A nanobody against hydroxyisourate hydrolase from Acidisoma

The target is hydroxyisourate hydrolase from an unclassified Acidisoma.

Target sequence, numbered sequentially: MSADATKGRLSLHVLDTARGRAGDGLAFTLARIDAAGDRVMLGHWMTDEGGRWLLDQTVIPLEAATYEVVFEADAYQRRLGQDSFYDRIAIRFRVTEPSGHYHIPLILSPYGYSTYRGG

Starting nanobody, also numbered sequentially: QVQLQESGGGLVQAGGSLRLSCTYSGQTSNIILLGWFRQAPGKERETVATILASNGRTQYADAVKGRFTISRDNAKDTVYLEMNSLKPEDTAVYYCASFDTTEDGDFEKNWGQGTQVTVSS

The predicted pose of the binder on its target:
């Protein structure tokens, strides 16, 4: 019966390596990329206290498409009293199977980041 | 999972020095970040210093910058905190912690047991 077994997921999780904690309150936008390469903006959010965010599919269904997440890295660092090398961090990825689980960690450092598809 | 064990805490006079050690074991190739944290009585646990596993880059809390040094010895699977010019306000339980990738592609924090540092005036 579980909707989770047949319904996909899109989620984010941010680690703030400089401070050794979750990236709490990191603002970002989500867009779909259309065939012409233009962004179709879906909304903007912030990570929660645990540095996490999960797409609410009752509002925005996950579809087979190219997506882009843009993290507002400068705003985040300035709120915490630091200069930021990155103004924004854009991560573009494909969802080919909307029933799949797309977990995208951001490991954020002052002069580097890494991202990957988790489980 | 990564297991961590601290040692080297104790009583020291103000102005003194102390070196903490943290030995880590288990799935150590999954470590993203190692760090030292501390918790004084009645206060929240706070970050003291971190070291990034990929390139050794370090970060320090303002209160300890210039006095404390974090370092890592990969051959011994050990992270250190060299504490110099200690002050009574450095009194706390010091914890070693790691952030590691998990099998499901997320990451998690693992804590050591903690070691008491007491700085007498």
């Amino acid at each position: 019966m579980s909707a989770d077994a047949t319904k996909g997921r899109l989620s984010l999780h941010v680690l703030d390596t400089a401070r050794g904690r979750a990236g709490d309150g990191l603002a970002f936008t989500l867009a779909r990329i259309d065939a012409a390469g233009d962004r179709v903006m879906l909304g903007h959010w912030m990570t929660d206290e645990g540095g996490r965010w999960l797409l609410d599919q009752t509002v925005i269904p996950l579809e087979a498409a190219t997506y882009e997440v843009v993290f507002e890295a400068d705003a985040y660092q300035r709120r915490l009293g630091q200069d930021s090398f990155y103004d924004r961090i854009a991560i573009r990825f494909r969802v080919t199977e909307p029933s799949g689980h797309y977990h995208i960690p951001l490991i954020l450092s002052p002069y580097g980041y890494s991202t990957y598809r988790g489980g | 999972q990564v297991q961590l064990q601290e040692s080297g805490g104790g009583l020291v006079q103000a102005g003194g020095s102390l070196r903490l050690s943290c030995t880590y074991s288990g799935q150590t190739s999954n470590i993203i970040l190692l760090g030292w944290f501390r918790q004084a009585p009645g206060k929240e646990r706070e970050t003291v210093a971190t070291i990034l596993a990929s390139n050794g880059r370090t970060q320090y809390a303002d209160a300890v910058k210039g006095r404390f040094t974090i370092s890592r010895d990969n051959a011994k699977d050990t992270v250190y905190l060299e504490m110099n010019s200690l002050k009574p306000e450095d009194t706390a339980v010091y914890y070693c912690a790691s952030f590691d990738t998990t099998e499901d592609g997320d990451f998690e924090k693992n804590w050591g047991q903690g070691t008491q540092v007491t700085v007498s005036s």

The structures here are predicted, and the verdicts on binding are computed from them; nothing has been measured.

1. The starting design is the first baseline, and this candidate makes two replacements in it. N55D lies in the second complementarity-determining region (CDR2), one of the nanobody's three binding loops, where N55 has no steady contact with the target. K109R lies in CDR3, where K109 only grazes the target's G20. Under N55D and K109R, the affinity of this binder is predicted to move downward. D55 still has no steady partner, and R109 still only grazes G20. The contacts therefore do not explain the drop. The baseline stays as it was.

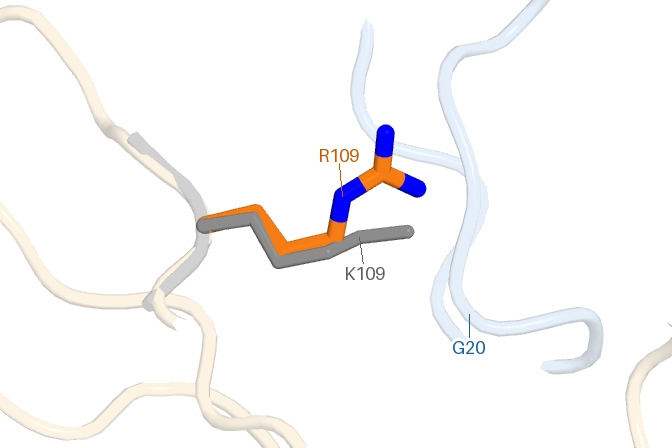
Close-up of K109R, with the old side chain in gray, the new one in orange and the target's G20 in blue. In every panel, a dashed line is a polar contact in that particular model; a bond that most other predictions lack is treated as absent in the text.

2. The next candidate combines L33I in CDR1 with T50N in CDR2. In the baseline, L33 packs against the target's T17, while the side chain of T50 hydrogen-bonds to the backbone of that same T17. Affinity of the binder for the target following L33I and T50N, with the baseline as reference, is predicted to decrease sharply. Yet I33 touches the target's L15 as well as T17, and N50 bonds to the backbone of both T17 and A18. Elsewhere, the binder's F107 loses its contact with the target's V14. That loss may contribute, but the contacts do not account for so large a fall. The baseline is kept.

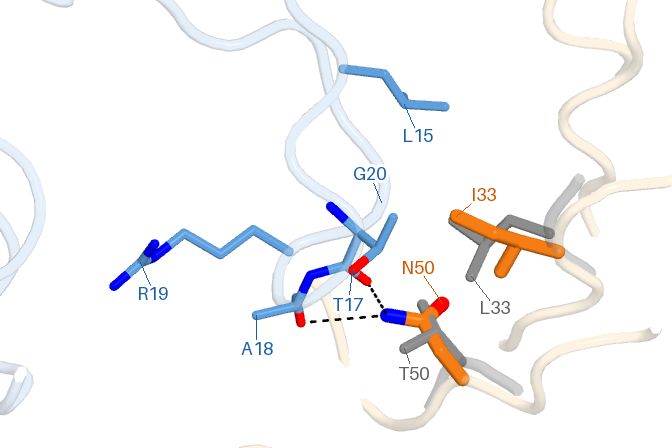
Close-up of T50N and L33I, with the target's L15, T17, A18, R19 and G20.

3. Here L33H in CDR1 is paired with F107W in CDR3. L33 packs against the target's T17. F107 has a wider set of neighbors, lying against the target's H13, V14, L15, P105 and I107. The effect of L33H and F107W on binding is predicted to be strongly detrimental. The modelled complex has no reliable placement, so contacts for H33 and W107 cannot be read. One plausible reason is size: tryptophan is bulkier than phenylalanine and may not fit among so many neighbors. The part played by L33H cannot be separated out. The baseline does not change.

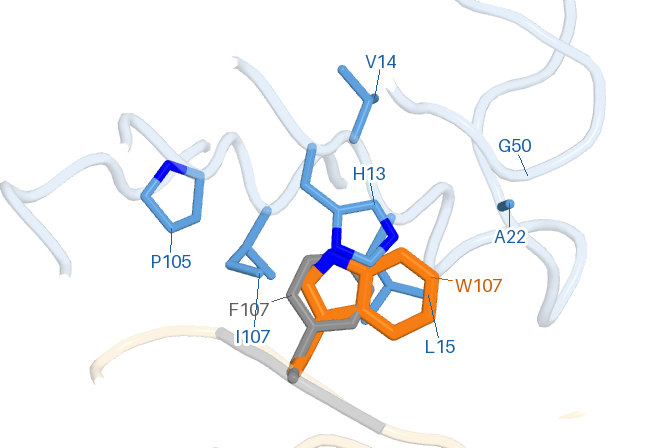
Close-up of F107W, with the target's H13, V14, L15, A22, G50, P105 and I107.

4. This candidate carries I32T in CDR1 and G105F in CDR3. I32 packs against the target's L15 and I107, a greasy pairing. G105 has no side chain to offer, but its backbone hydrogen-bonds to the target's Y116. Under I32T and G105F, the affinity of this binder is predicted to move far downward. Again the prediction does not settle on a dependable pose, and no new contacts can be trusted. Threonine is more polar than isoleucine, which may suit L15 and I107 poorly, though G105F could equally be responsible. The baseline remains in place.

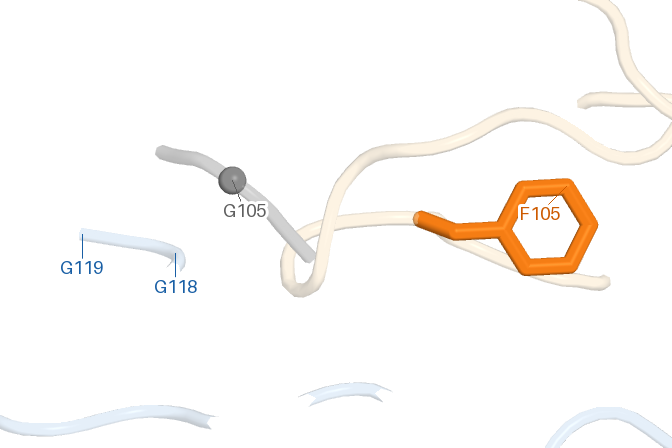
Close-up of G105F, the variant laid onto the earlier design's pose, with the target's G118 and G119.

5. G56N in CDR2 and T101I in CDR3 come next. G56 makes no steady contact with the target, and T101 merely brushes the target's Y116. Affinity of the binder for the target following G56N and T101I, with the baseline as reference, is predicted to increase. N56 still has no steady partner, and I101 brushes Y116 much as T101 did. The contacts leave the gain unexplained, and nothing shows which replacement matters. Both are carried forward, and this candidate becomes the baseline.

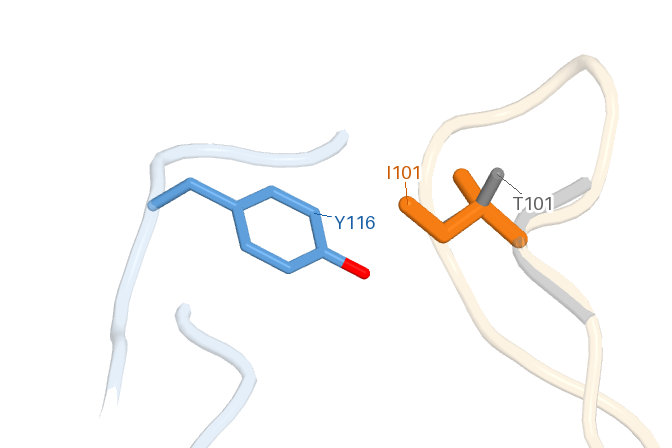
Close-up of T101I, with the target's Y116.

6. The new baseline receives L33E in CDR1 and D106R in CDR3. L33 packs against the target's T17. D106 is busier: it hydrogen-bonds to the target's H13 and H103, packs against H103, and forms a salt bridge, a pairing of opposite charges, with the target's R52. The effect of L33E and D106R on binding is predicted to be strongly detrimental. The model gives no trustworthy position for either new side chain. D106R puts a positive charge where a negative one had faced R52, so repulsion is a likely contributor. The baseline holds.

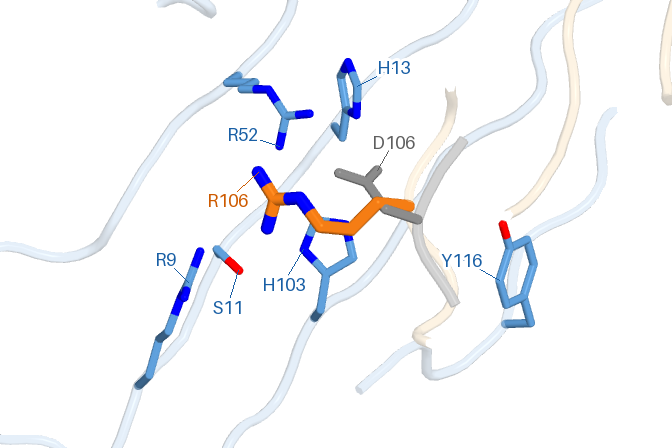
Close-up of D106R, the variant laid onto the earlier design's pose, with the target's R9, S11, H13, R52, H103 and Y116.

7. Two neighbors in CDR3 change together, as D106Y and F107Y. D106 provides the salt bridge to the target's R52 and the hydrogen bonds to H13 and H103. F107 packs against the target's H13, V14, L15, P105 and I107. Under D106Y and F107Y, the affinity of this binder is predicted to move far downward. The complex is no longer placed with confidence, so what Y106 and Y107 touch is unknown. Tyrosine lacks the negative charge that aspartate offers R52, which probably hurts. F107Y may add to the harm. The baseline is unchanged.

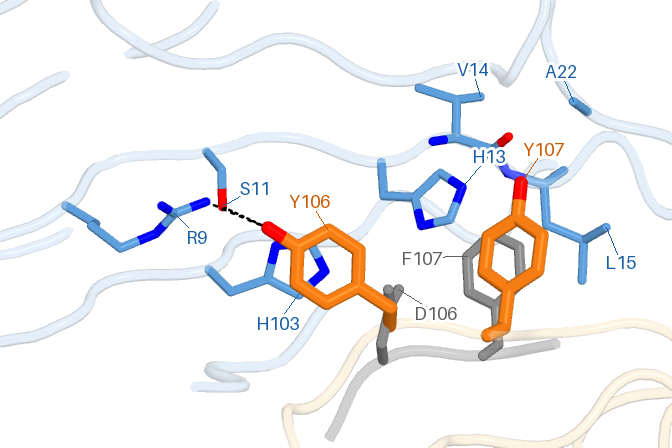
Close-up of F107Y and D106Y, with the target's R9, S11, H13, V14, L15, A22 and H103.

8. Three replacements arrive at once: I32E and L33D in CDR1, and G105L in CDR3. I32 packs against the target's L15 and I107, L33 packs against the target's T17, and the backbone of G105 hydrogen-bonds to the target's Y116. Affinity of the binder for the target following I32E, L33D and G105L, with the baseline as reference, is predicted to decrease sharply. No pose emerges that would support a reading of new contacts. Exchanging two greasy side chains for charged ones is a likely cause, though G105L is not ruled out. None of the three is kept.

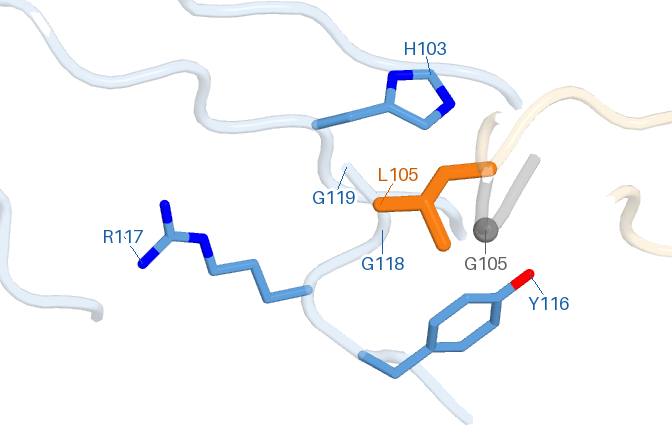
Close-up of G105L, the variant laid onto the earlier design's pose, with the target's H103, Y116, R117, G118 and G119.

9. This candidate joins T28I in CDR1 with F99W and K109R in CDR3. T28 has no steady contact. F99 packs against the target's L15, G20 and R21, and in this baseline the side chain of K109 hydrogen-bonds to the backbone of G20. The effect of T28I, F99W and K109R on binding is predicted to be favorable. W99 keeps all three of F99's neighbors, adds the target's A22, and hydrogen-bonds through its side chain to the backbone of G20. I28 and R109 have no steady contact. The larger aromatic ring, which can also hydrogen-bond, probably helps, but the three replacements were not tested apart. All three are carried into the new baseline.

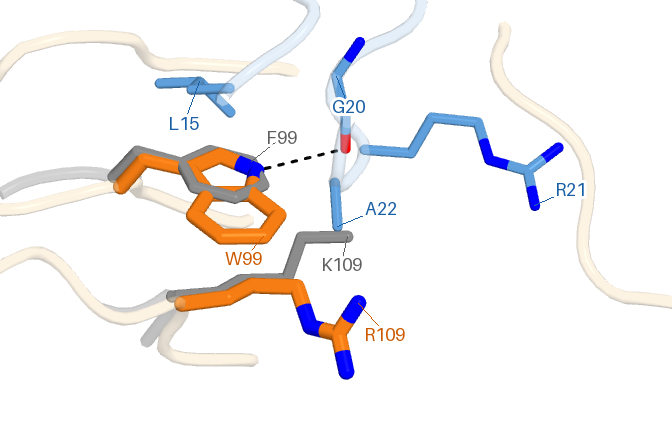
Close-up of F99W and K109R, with the target's L15, G20, R21 and A22.

10. Three CDR3 positions change: W99F, D104S and G105N. W99 has the contacts just described. D104 and the target's G119 share a hydrogen bond between their backbones, and the backbone of G105 bonds to the target's Y116. Under W99F, D104S and G105N, the affinity of this binder is predicted to move downward. F99 loses the target's A22 and the hydrogen bond to G20. S104 keeps its backbone bond, while N105 keeps the bond to Y116 and also packs against the target's G118. The smaller ring at position 99 is the likeliest weakness, though not an isolated one. The baseline stands.

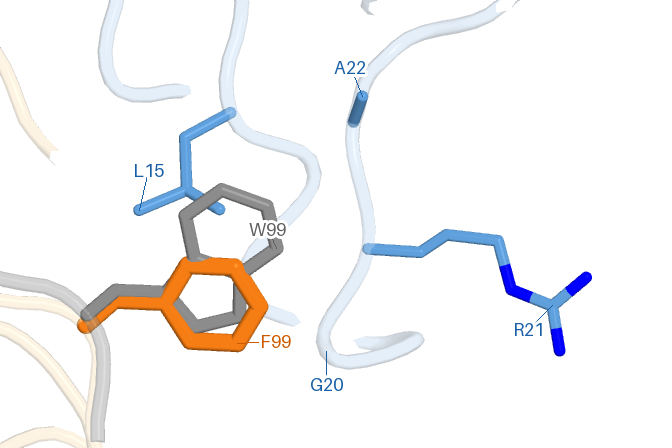
Close-up of W99F, with the target's L15, G20, R21 and A22.

11. T50I in CDR2 is combined with D106G in CDR3. The side chain of T50 hydrogen-bonds to the backbone of the target's T17, and D106 holds the salt bridge to R52 along with its bonds to H13 and H103. Affinity of the binder for the target following T50I and D106G, with the baseline as reference, is predicted to decrease. I50 only skims the target's T17, A18 and G20, and G106 only skims H13 and H103. The binder's Q59 also leaves the target's A18, while F107 gains a backbone hydrogen bond to H13 and a contact with the target's L106. Glycine has no charged side chain to answer R52, a probable cost. The baseline stays.

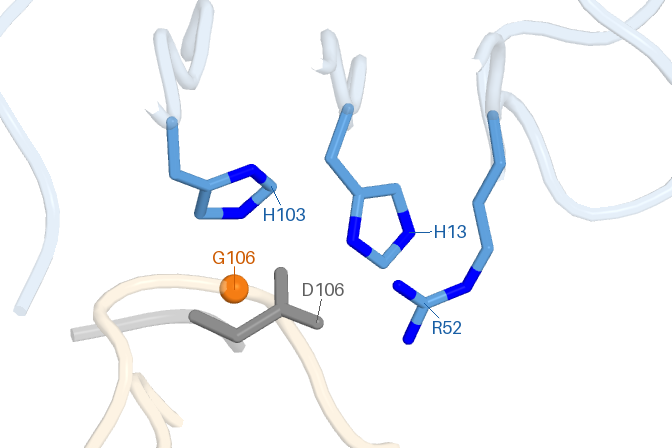
Close-up of D106G, with the target's H13, R52 and H103.

12. The replacements here are Q59V in CDR2, with W99I and D104K in CDR3. Q59 packs against the target's A18, W99 covers L15, G20, R21 and A22, and D104 shares its backbone bond with G119. The effect of Q59V, W99I and D104K on binding is predicted to be strongly detrimental. V59 still packs against A18, and K104 keeps the backbone bond. I99, however, reaches only L15 and G20 and loses the hydrogen bond. The binder's F107 also loses the target's V14, although T47 gains a bond to the target's R21, and R109 one to the backbone of G20. Losing the aromatic ring at 99 probably matters most. The baseline is retained.

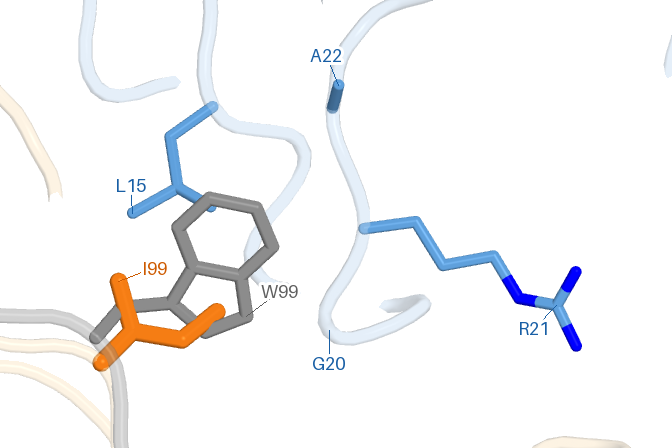
Close-up of W99I, with the target's L15, G20, R21 and A22.

13. W99R and I101M both fall in CDR3. W99 packs against the target's L15, G20, R21 and A22 and hydrogen-bonds to the backbone of G20, whereas I101 only brushes the target's Y116. Under W99R and I101M, the affinity of this binder is predicted to move far downward. The modelled complex loses its dependable arrangement, and with it any clear view of R99 or M101. Arginine at 99 would bring a positive charge close to the target's own R21, a plausible source of trouble. The baseline is left alone.

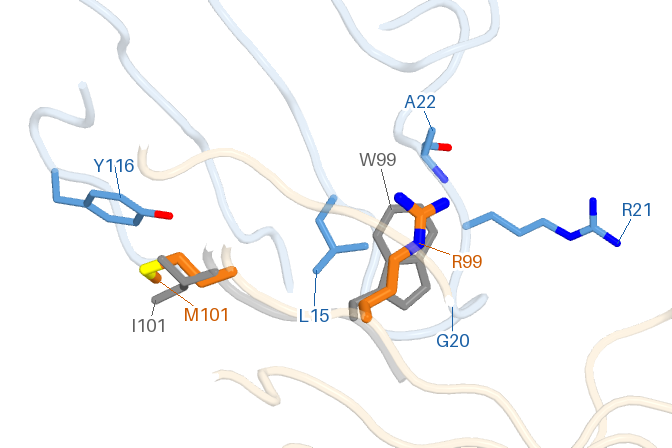
Close-up of W99R and I101M, with the target's L15, G20, R21, A22 and Y116.

14. Position 99 changes once more, as W99Y, alongside D104E, also in CDR3. W99 has its four neighbors and its hydrogen bond to G20, and D104 its backbone bond with the target's G119. Affinity of the binder for the target following W99Y and D104E, with the baseline as reference, is predicted to decrease. Y99 keeps the target's L15, G20 and R21 and still hydrogen-bonds to the backbone of G20, but it no longer reaches A22. E104 keeps the backbone bond. Tyrosine's smaller ring system may simply cover less of the target. The baseline persists.

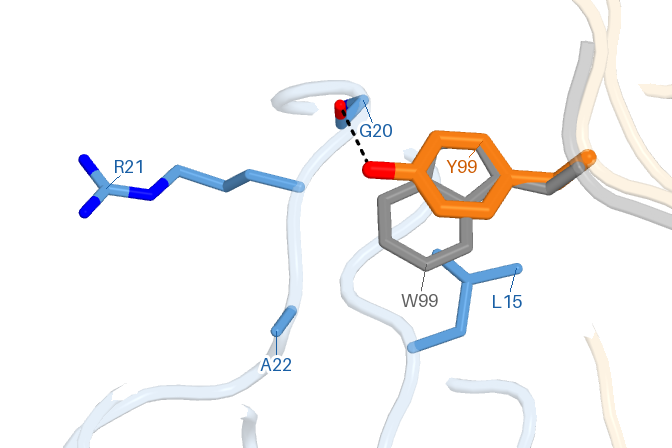
Close-up of W99Y, with the target's L15, G20, R21 and A22.

15. This candidate has L52D in CDR2, with D106S and F107H in CDR3. L52 packs against the target's T17, D106 bonds to H13 and H103 and pairs with R52, and F107 lies against H13, V14, L15, P105 and I107. The effect of L52D, D106S and F107H on binding is predicted to be strongly detrimental. There is no credible pose from which to read the new side chains. Serine is uncharged and cannot replace the salt bridge to R52, which may explain part of the loss. The baseline is not altered.

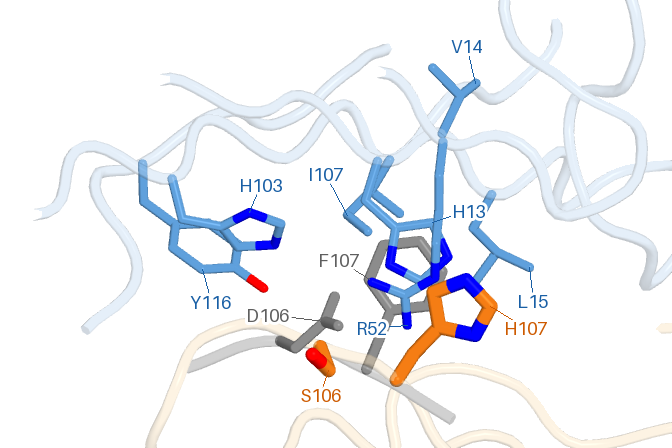
Close-up of F107H and D106S, with the target's H13, V14, L15, R52, H103, I107 and Y116.

16. I32V in CDR1 and L52F in CDR2 both exchange one nonpolar side chain for another. I32 packs against the target's L15 and I107, and L52 against the target's T17. Under I32V and L52F, the affinity of this binder is predicted to move far downward. The prediction yields no firm placement, so the new contacts stay unknown. Valine is smaller than isoleucine and phenylalanine is bulkier than leucine, so a poor fit at either position is possible. The baseline remains.

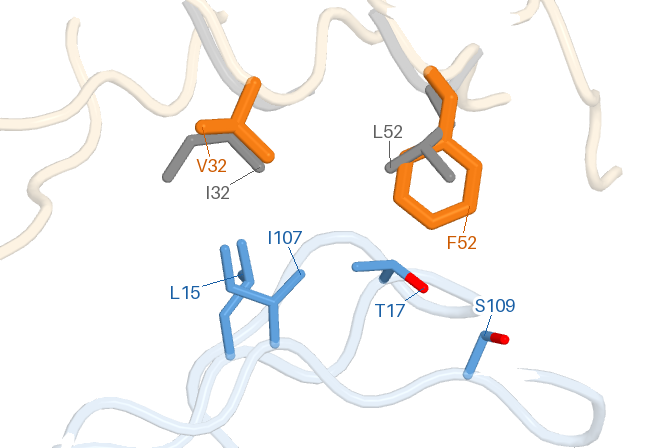
Close-up of L52F and I32V, with the target's L15, T17, I107 and S109.

17. I32W in CDR1 is joined by D104G in CDR3. I32 packs against the target's L15 and I107, and D104 shares a backbone hydrogen bond with the target's G119. Affinity of the binder for the target following I32W and D104G, with the baseline as reference, is predicted to decrease sharply. The binder now sits differently: W32 packs against the target's A27, F28, T29, H44 and E72, and G104 has no steady contact. Tryptophan may be too large for the place isoleucine held, but D104G could also have contributed. The baseline does not move.

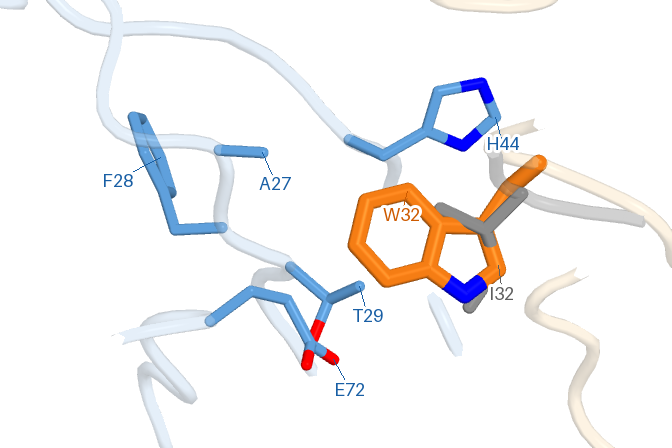
Close-up of I32W, the old binder laid onto the new pose, with the target's A27, F28, T29, H44 and E72.

18. The replacements are L52E and R57S in CDR2 and G105R in CDR3. L52 packs against the target's T17, R57 has no steady contact, and the backbone of G105 hydrogen-bonds to the target's Y116. The effect of L52E, R57S and G105R on binding is predicted to be favorable. E52 still packs against T17 and now hydrogen-bonds to the target's T17 and S109. R105 keeps the backbone bond, adds a side-chain bond to the backbone of the target's R117, and packs against G118. S57 touches nothing steadily, while the binder's T47 gains a bond to the target's R21. The added polar contacts probably help, though their shares are unknown. All three replacements are carried forward.

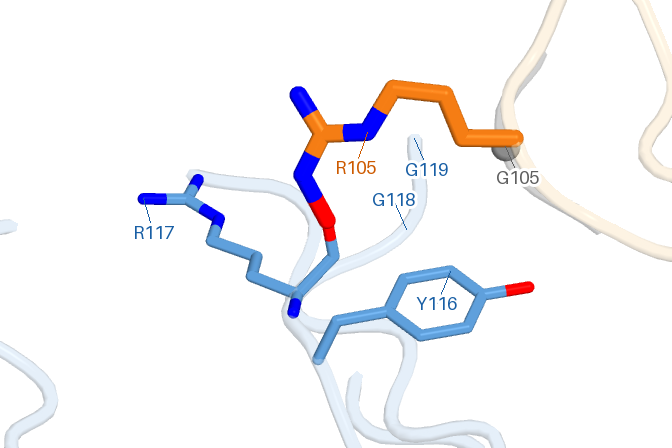
Close-up of G105R, with the target's Y116, R117, G118 and G119.

This last candidate is the best design overall, and its predicted binding is far better than that of the start. It carries T28I, L52E, G56N, R57S, F99W, T101I, G105R and K109R.

Final design: QVQLQESGGGLVQAGGSLRLSCTYSGQISNIILLGWFRQAPGKERETVATIEASNNSTQYADAVKGRFTISRDNAKDTVYLEMNSLKPEDTAVYYCASWDITEDRDFERNWGQGTQVTVSS

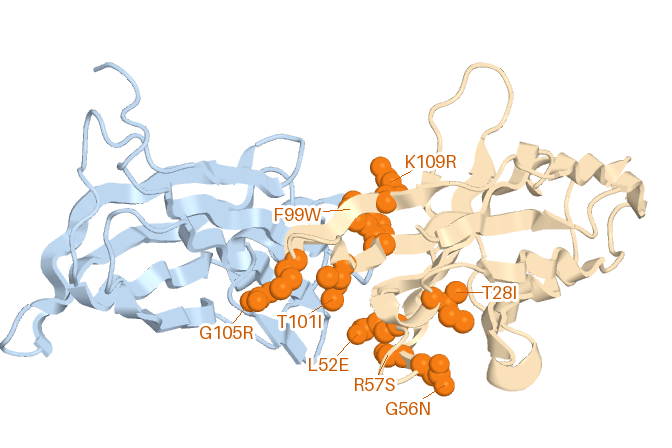
The whole final complex, with the target in pale blue, the binder in pale orange, and the side chains that differ from the start as orange spheres.

What this target wants from a binder, as far as the predictions go, is a greasy center with well-placed polar partners around it. They favor isoleucine at 32, against the target's L15 and I107, and leucine at 33, against T17. Every candidate that changed either position fell far, even with similar nonpolar side chains, but always alongside another replacement.

In CDR3, they favor tryptophan at 99, where phenylalanine, tyrosine, isoleucine and arginine all appear in weaker candidates. Aspartate at 106 looks valuable for its charge opposite the target's R52; arginine, tyrosine, glycine and serine there all coincide with losses. Phenylalanine at 107 is best left alone, since tryptophan, tyrosine and histidine fare no better.

Polar side chains seem to suit the edges. Glutamate at 52 and arginine at 105 arrive together in the best design, each with new hydrogen bonds. The shorter aspartate at 52, and phenylalanine or leucine at 105, appear only in failing combinations. Threonine at 50 is also worth keeping, as neither asparagine nor isoleucine accompanies a gain. At 104, the backbone bond to G119 survives several side chains, so the side chain itself may matter less.

The main things to avoid are a positive charge facing R52, charged side chains at 32 and 33, and a smaller side chain at 99. Because every candidate changed at least two positions, these remain leanings to test one replacement at a time.